# Shaping a minibinder against a Clostridium DUF4325 protein

The binder covered a patch of loops and neighbouring helices on a DUF4325 domain-containing protein from Clostridium. This surface mixed exposed aromatic rings with small polar side chains and several charged groups.

Target sequence: MKIINLGKCKKSESKVLSGRDVGIKWRKNFELNKIDNLDDEIEIIVPDDLYSINISFFLGLFGDSVRALGAEGFKNKYKFKCDDFLKKNIDKYIDKALRTSDILKG

Starting 90-residue binder: SEEEEEEEAAELLIDFFASYLQNVLDYDDDYANKILNDNKDKIKKIKSFDEIEKFLSSLSESVDEDELYYMRKFMKKEGVKFDDDDEEDN

Folding the sequences together gives this model.
Amino acid sequence: MKIINLGKCKKSESKVLSGRDVGIKWRKNFELNKIDNLDDEIEIIVPDDLYSINISFFLGLFGDSVRALGAEGFKNKYKFKCDDFLKKNIDKYIDKALRTSDILKG
Amino acid sequence: SEEEEEEEAAELLIDFFASYLQNVLDYDDDYANKILNDNKDKIKKIKSFDEIEKFLSSLSESVDEDELYYMRKFMKKEGVKFDDDDEEDN
């Protein structure tokens, strides 16, 4: 089992991970395209000194994994270790990644 | 210093509101950042949970109470306190 701790992505003063292009940068750094082709389960740690992962960062980092694996496949492969409130948000992010692009803000 | 502590609290509130705008209200991060920059001075003046809720109410007709509860829980864990906060057992 591989373990990825998202605390590594944190800027020193910030309590949130944000930015689609920041997520894309870390996706490349973690080599998730390769990992998605492996059978291994991946544990994702969101340390308790992070308040949240914003949807923009989630979509940059994991959006392609959700689309490639489907919602069930992604959840079976990627095990999030974090506050239960964040787990509920991650479930919403997975749904939004699959619905994509149609929703306008405002 | 007091001024430095107020700026640190304001930066934390910016993070909370960025999360709320994107995760609850579904704004993209560029537009969420624009809203926060346009309201930076107002956010700096927030000194209470009532004012946090009033700010969130200005963004939408209803406030997500689960998010507000999580926000307050995280602030207590980090040692951040506001004027109208509940007295903590010390």
């Amino acid at each position: 089992m591989k373990i990825i701790n998202l605390g590594k992505c944190k800027k020193s003063e910030s309590k949130v991970l944000s930015g689609r292009d920041v997520g894309i940068k870390w996706r490349k750094n973690f080599e998730l395209n390769k990992i998605d082709n492996l059978d291994d389960e991946i544990e994702i740690i969101v340390p308790d000194d992070l308040y949240s992962i914003n949807i923009s960062f989630f979509l940059g980092l994991f959006g392609d994994s959700v689309r490639a694996l489907g919602a069930e496949g992604f959840k079976n492969k990627y095990k999030f270790k974090c506050d239960d409130f964040l787990k509920k948000n991650i479930d919403k992010y997975i749904d939004k990644a699959l619905r994509t692009s149609d929703i306008l803000k405002g | 210093s007091e001024e430095e502590e107020e700026e640190e609290a304001a930066e934390l509130l910016i993070d909370f509101f960025a999360s709320y705008l994107q995760n609850v209200l579904d704004y993209d991060d560029d537009y969420a950042n624009k809203i926060l920059n346009d309201n930076k001075d107002k956010i700096k003046k927030i000194k209470s949970f009532d004012e946090i809720e009033k700010f969130l109410s200005s963004l939408s007709e209803s406030v997500d109470e689960d998010e507000l509860y999580y926000m307050r829980k995280f602030m207590k864990k980090e040692g951040v306190k506001f004027d109208d906060d509940d007295e903590e057992d010390n």

Binder helix 1 ran past target Lys15 and Tyr51 to the polar group of Ser18, Ser52, Asn54 and Ser56. Helix 4 met target Tyr51, Asp83 and Phe85. Each variant was built on the baseline, the best design up to that point. All structures and outcomes here came from computation, not from measurement.

## 1. Tyr27→Lys/Asp66→Glu

Introducing Tyr27→Lys/Asp66→Glu lowered the predicted affinity, and the starting design remained the baseline. Binder loop position 27 had no stable target contact with either residue. In helix 4, Asp66 had only grazed target Phe85, whereas the longer Glu formed a salt bridge with target Lys88. Elsewhere, binder Gln22 lost its hydrogen bond to target Ser18, and binder Tyr70 left target Leu86. Those losses may have outweighed the bridge, but neither replacement could be blamed alone.

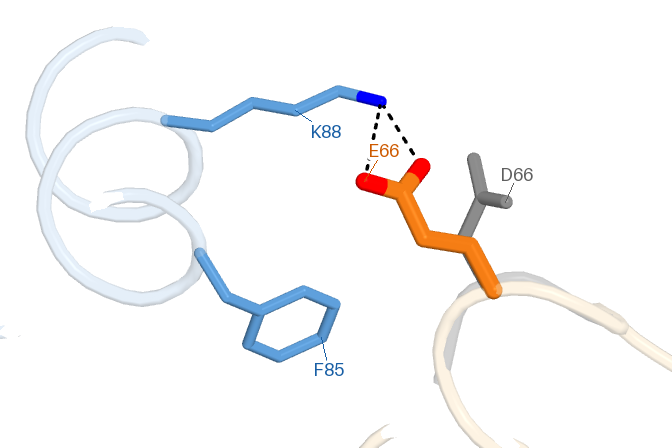
Asp66→Glu is shown near target Phe85 and Lys88, with the old side chain gray, the new one orange and target residues blue. In every panel, a dashed line is a polar contact in that particular model; the discussion ignores those that don't recur across predictions.

## 2. Gln22→Glu

Against the baseline, the Gln22→Glu variant won on predicted affinity and was carried forward. In helix 1, Gln22 had hydrogen-bonded to target Ser18 and Ser56 and rested against Asn54. Glu kept these contacts and added hydrogen bonds to Asn54 and the Ser56 backbone. A carboxylate offers two accepting oxygens at about the same reach as the amide, which plausibly suited a site rich in hydroxyl and NH donors.

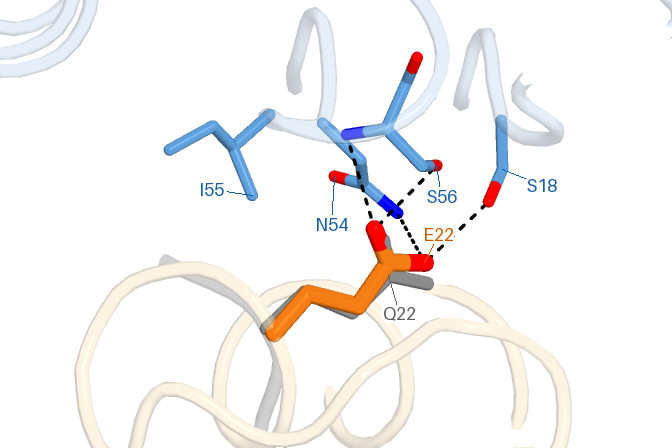
Gln22→Glu is shown with target Ser18, Asn54, Ile55 and Ser56.

## 3. Ala18→His

Under Ala18→His, the modelled interface became stronger, and this variant became the baseline. Binder Ala18, one turn of helix 1 from Glu22, had merely brushed target Asn54. His formed a hydrogen bond with target Ser18. Its longer, polar side chain apparently reached a partner that a methyl group could not use.

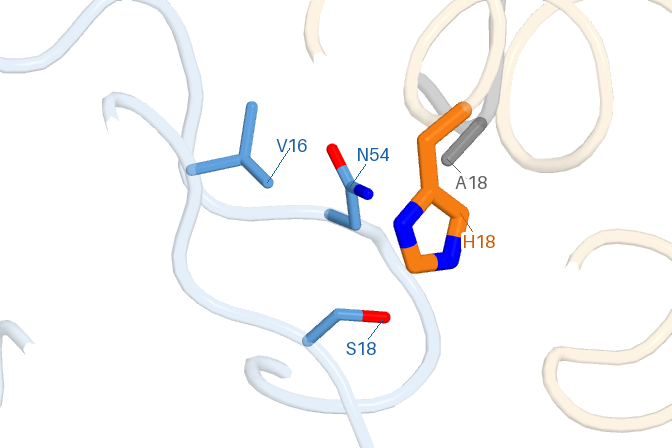
Ala18→His is shown with target Val16, Ser18 and Asn54.

## 4. Met71→Trp

Met71→Trp was predicted to impair binding and was dropped. Both residues lay against target Tyr51 from helix 4, so the larger ring gained no new partner. Two salt bridges present in the baseline disappeared, from binder Asp66 to target Lys88 and from binder Lys73 to target Asp83. The rigid indole may have shifted the helix where flexible Met had fitted easily.

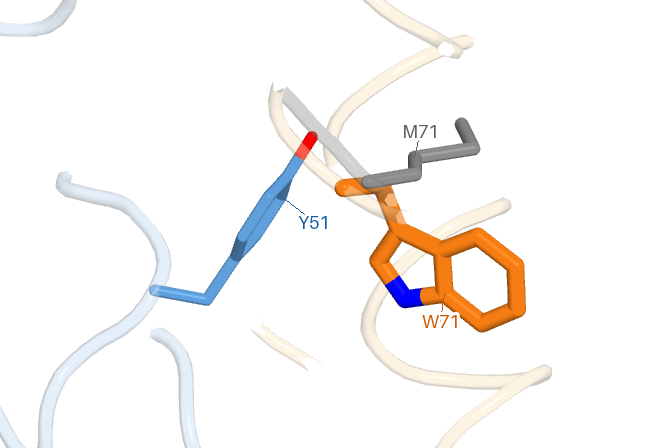
Met71→Trp is shown beside target Tyr51.

## 5. Asn37→Glu/Tyr70→His

Introducing Asn37→Glu/Tyr70→His left the predicted affinity about the same, so the baseline stood. Binder position 37, in helix 2, had no lasting target contact before or after. Tyr70 in helix 4 had hydrogen-bonded to the backbone of target Tyr51 and touched Tyr51, Asp83, Phe85 and Leu86. His retained only the packing with Tyr51 and Phe85, and the bridge from binder Lys73 to target Asp83 vanished. Contact between the rings may have been the part that mattered.

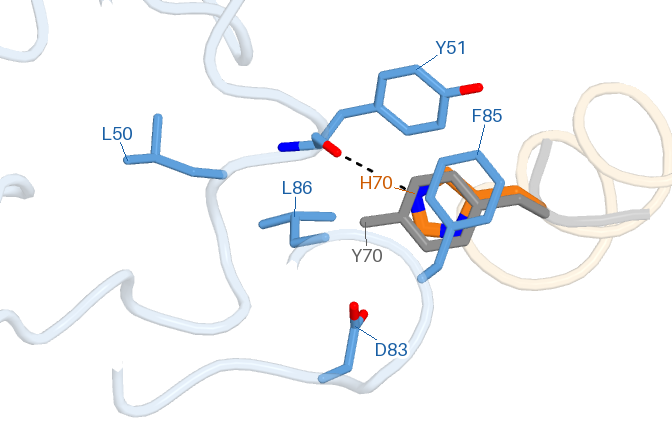
Tyr70→His is shown among target Tyr51, Asp83, Phe85 and Leu86.

## 6. His18→Ser

Against the baseline, the His18→Ser variant lost on predicted affinity, and His was kept. The shorter binder side chain hydrogen-bonded to target Asn54 instead of target Ser18, while binder Ser19 lost its own bond to Asn54. Binder Asp29 gained a bond to the backbone of target Arg20, but helix 4 gave up the Tyr70 contact with target Leu86 and the Lys73 bridge to target Asp83. With Ala and Ser both behind His, reach seemed to matter more than polarity alone.

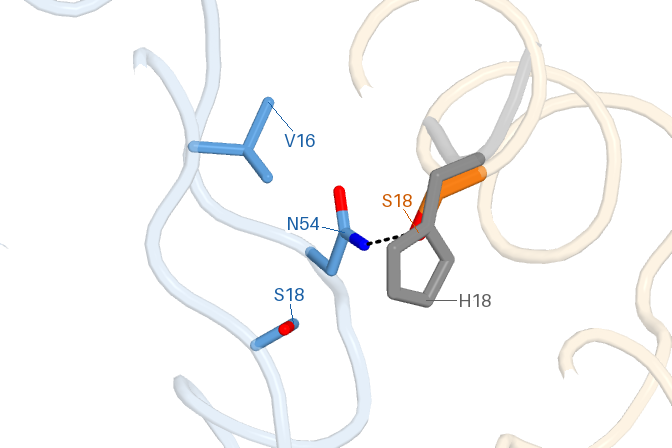
His18→Ser is shown with target Val16, Ser18 and Asn54.

## 7. Glu11→Arg/Glu22→Ser

Under Glu11→Arg/Glu22→Ser, the modelled interface became much weaker, and the pair was discarded. Binder position 11 in helix 1 made no persistent target contact either way. Ser22 kept only a hydrogen bond to target Asn54, losing those that Glu had made to Ser18 and Ser56. New bonds from binder His18 to target Asn54, and from binder Asp29 to target Ser56 and the Gly19 backbone, did not compensate. The dismantled Glu22 network was the likelier cause, although the charge reversal at position 11 could have contributed.

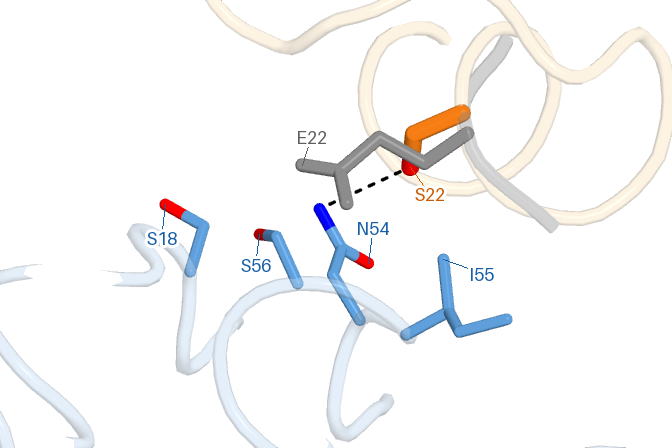
Glu22→Ser is shown with target Ser18, Asn54, Ile55 and Ser56.

## 8. Phe16→Met/Asn33→Lys

Phe16→Met/Asn33→Lys was predicted to improve binding, and both replacements entered the baseline. In helix 1, Met16 leaned on target Tyr51 as Phe had. In helix 2, Lys33 just reached target Ser18, whereas Asn had made no regular contact. Flexible Met might have settled better against the ring, but the contacts hardly explained the gain, and neither replacement was tested alone.

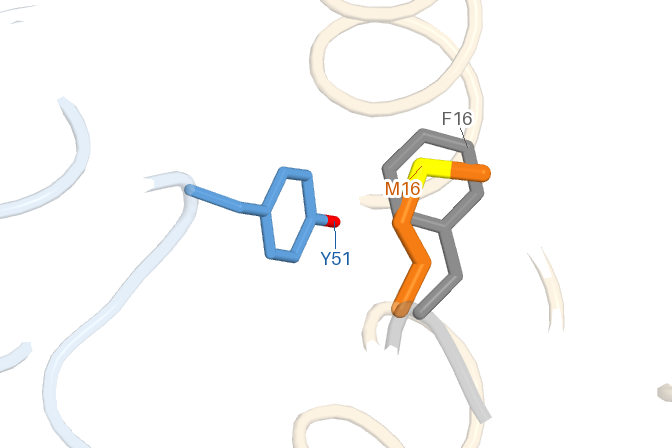
Phe16→Met is shown beside target Tyr51.

## 9. Glu22→Tyr

Introducing Glu22→Tyr sharply lowered the predicted affinity, so Glu stayed. In this baseline, binder Glu22 hydrogen-bonded to target Asn54 and Ser56, including the Ser56 backbone. Tyr packed against Asn54 and Ile55 but made none of those bonds, and binder Asp15 stopped packing against target Lys15. This single replacement suggested that the site needed well-placed acceptors, for which extra bulk was no substitute.

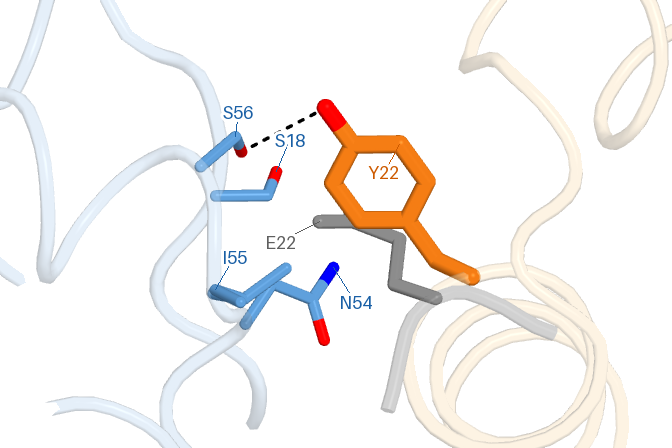
Glu22→Tyr is shown with target Ser18, Asn54, Ile55 and Ser56.

## 10. Tyr70→His

Against the baseline, the Tyr70→His variant roughly tied on predicted affinity and was not adopted. Binder His70 stayed against target Tyr51 and Phe85 and hydrogen-bonded to Tyr51, but lacked the contacts Tyr had made with Asp83 and Leu86. The bond from binder Ser19 to target Asn54 and the bridge from binder Lys73 to target Asp83 also went. Tested alone, the smaller ring appeared sufficient, and these other contacts looked dispensable.

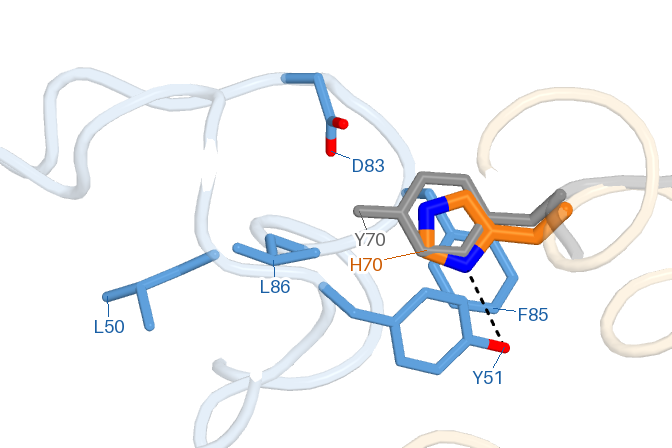
Tyr70→His is shown with target Leu50, Tyr51, Asp83, Phe85 and Leu86.

## 11. Ser19→Ala/Tyr70→His

Under Ser19→Ala/Tyr70→His, the modelled interface became neither clearly stronger nor weaker, leaving the baseline unchanged. In helix 1, Ala19 preserved the packing against target Tyr51 but could not make the hydroxyl's bonds to Ser52 and Asn54. Binder His70 again touched only target Tyr51 and Phe85, and the Lys73 bridge was absent. Since His70 alone had also tied, the Ser19 hydroxyl seemed to add little, perhaps because its bonds merely replaced bonds to water.

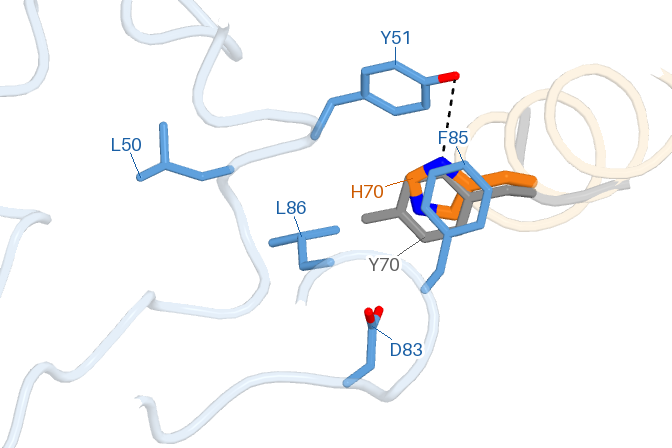
Tyr70→His is shown near target Tyr51, Asp83, Phe85 and Leu86.

## 12. Tyr69→Arg

Tyr69→Arg made no clear difference to predicted binding and was not retained. Although binder position 69 sat next to Tyr70 in helix 4, neither residue there engaged the target steadily. Neighbours in a helix point about 100 degrees apart, which probably explained why so large a chemical change had so little effect.

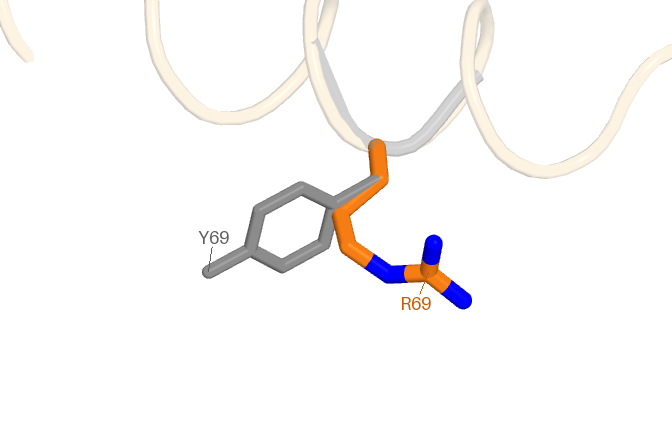
Tyr69→Arg is shown with no target residue close enough to draw.

## 13. Glu67→Val/Tyr70→His

Introducing Glu67→Val/Tyr70→His kept the predicted affinity roughly level, and the baseline held. Binder Glu67 in helix 4 had hydrogen-bonded to target Tyr51 and lain against Phe85. Val kept only the Phe85 contact. Binder His70 once more packed against both target rings without the wider contacts of Tyr, and the Lys73 bridge was lost. Covering Phe85 therefore seemed to be enough at position 67, even without a polar tip.

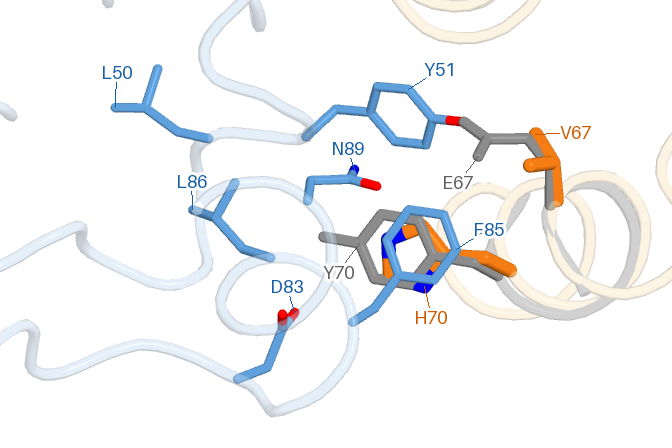
Glu67→Val and Tyr70→His are shown with target residues including Tyr51, Asp83, Phe85 and Asn89.

## 14. Met16→Phe/Phe74→Val

Against the baseline, the Met16→Phe/Phe74→Val variant lost heavily on predicted affinity and was set aside. Binder position 16 returned to its original residue and still touched target Tyr51. In helix 4, Phe74 had spanned target Lys15, Asp49, Leu50 and Tyr51, whereas Val reached only Tyr51. Binder Met71 also left target Tyr51, and binder Asp15 lost its packing against target Lys15 while gaining a hydrogen bond to Ser14. Removing the broad ring at position 74 probably left a gap, though its effect could not be separated from the reversion.

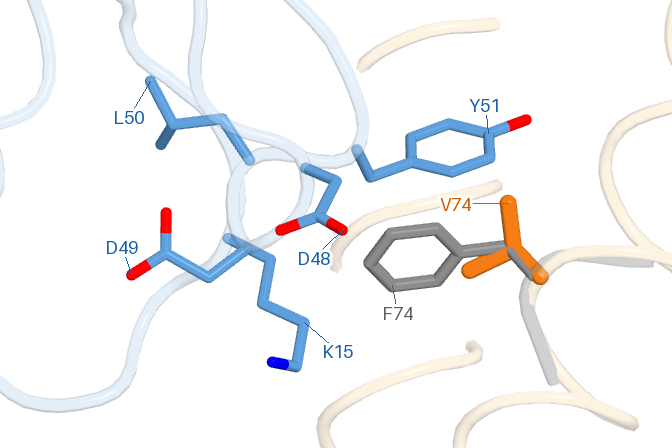
Phe74→Val is shown with target Lys15, Asp48, Asp49, Leu50 and Tyr51.

## 15. Leu12→Phe

Under Leu12→Phe, the modelled interface became weaker, so Leu was retained. Both residues packed against target Lys15 from helix 1, and the contacts did not explain the decline. The rigid ring may simply have fitted less well along the lysine's hydrocarbon chain.

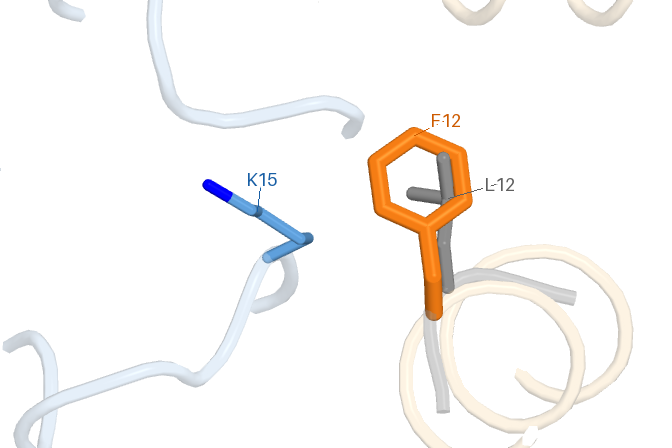
Leu12→Phe is shown beside target Lys15.

## 16. Asp86→Asn

Asp86→Asn had no clear effect on predicted binding, and the baseline remained. Binder position 86 lay in a loop of the acidic tail and had no stable target contact in either form. Removing one charge away from the interface apparently mattered little.

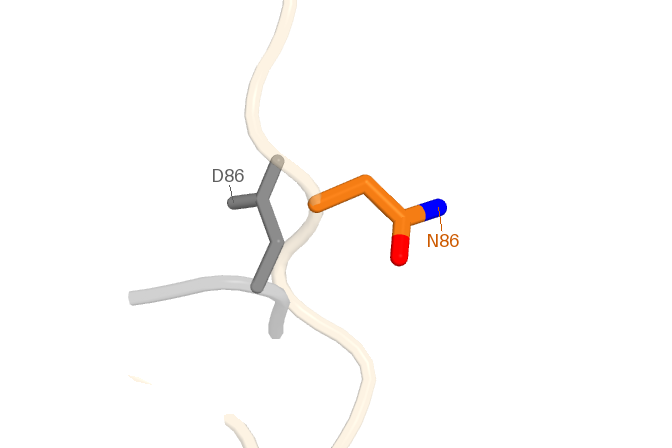
Asp86→Asn is shown with no target residue near enough to include.

## 17. Tyr70→Leu/Lys73→Ile

Introducing Tyr70→Leu/Lys73→Ile reduced the predicted affinity, and neither replacement was kept. Binder Leu70 touched only target Phe85, giving up Tyr51, Asp83 and Leu86. Ile73 could not form the salt bridge to target Asp83, and binder Glu67 came off target Phe85. The His70 variants had tied without that bridge while keeping a ring against Tyr51. Losing the ring was thus the more plausible cause, although the two replacements were not separated.

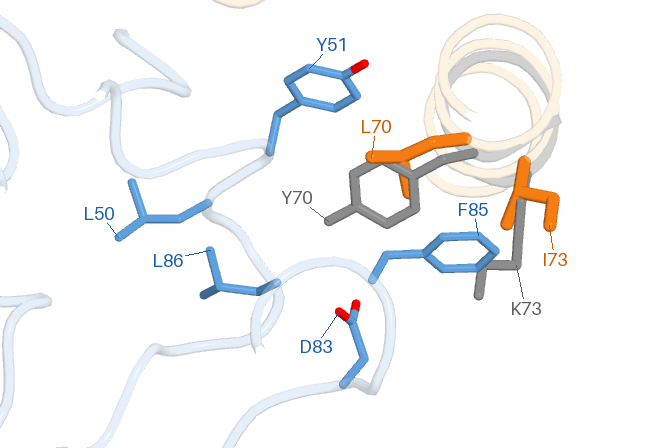
Tyr70→Leu and Lys73→Ile are shown with target Tyr51, Asp83, Phe85 and Leu86.

## The best design and the target's preferences

The best design came from variant 8 and carried Phe16→Met/Ala18→His/Gln22→Glu/Asn33→Lys. It was predicted to bind far better than the start, with a confidently modelled interface.

Final binder sequence: SEEEEEEEAAELLIDMFHSYLENVLDYDDDYAKKILNDNKDKIKKIKSFDEIEKFLSSLSESVDEDELYYMRKFMKKEGVKFDDDDEEDN

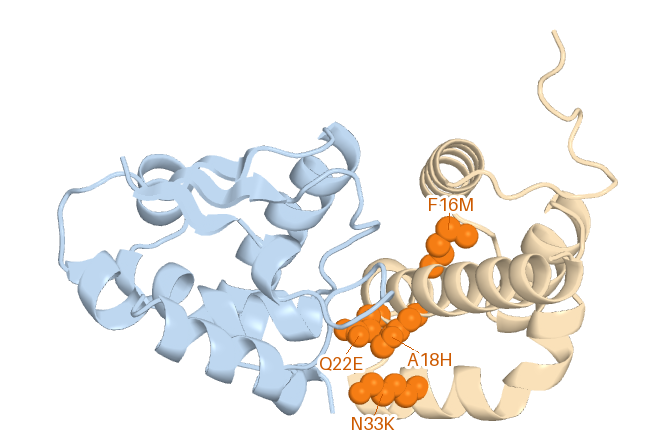
The final complex is shown with the target pale blue, the binder pale orange and side chains that differ from the start as orange spheres.

At the polar site around target Asn54 and Ser56, the predictions favored a carboxylate with the reach of Glu at binder position 22. They also preferred His to Ala or Ser at position 18, although its bond to target Ser18 did not persist in the final model.

Around target Tyr51, they favored a broad aromatic side chain at binder position 74, a Tyr or His ring at 70 that also met target Phe85, and flexible Met at 71. Met16 was supported only together with Lys33, and Leu was preferred at 12 against target Lys15. Binder Asn23 against target Tyr93 and the bridges from binder Asp26 and Glu78 to target Lys96 and Lys15 were present at both start and finish, but went untested.

The predictions tolerated losing the hydrogen bonds of binder Ser19 and Glu67 and the Lys73 bridge, and were indifferent to the replacements at 69 and 86. They weighed against larger rings at 12, 22 and 71, and against combinations that shortened Glu22 or removed the ring at 70 or 74.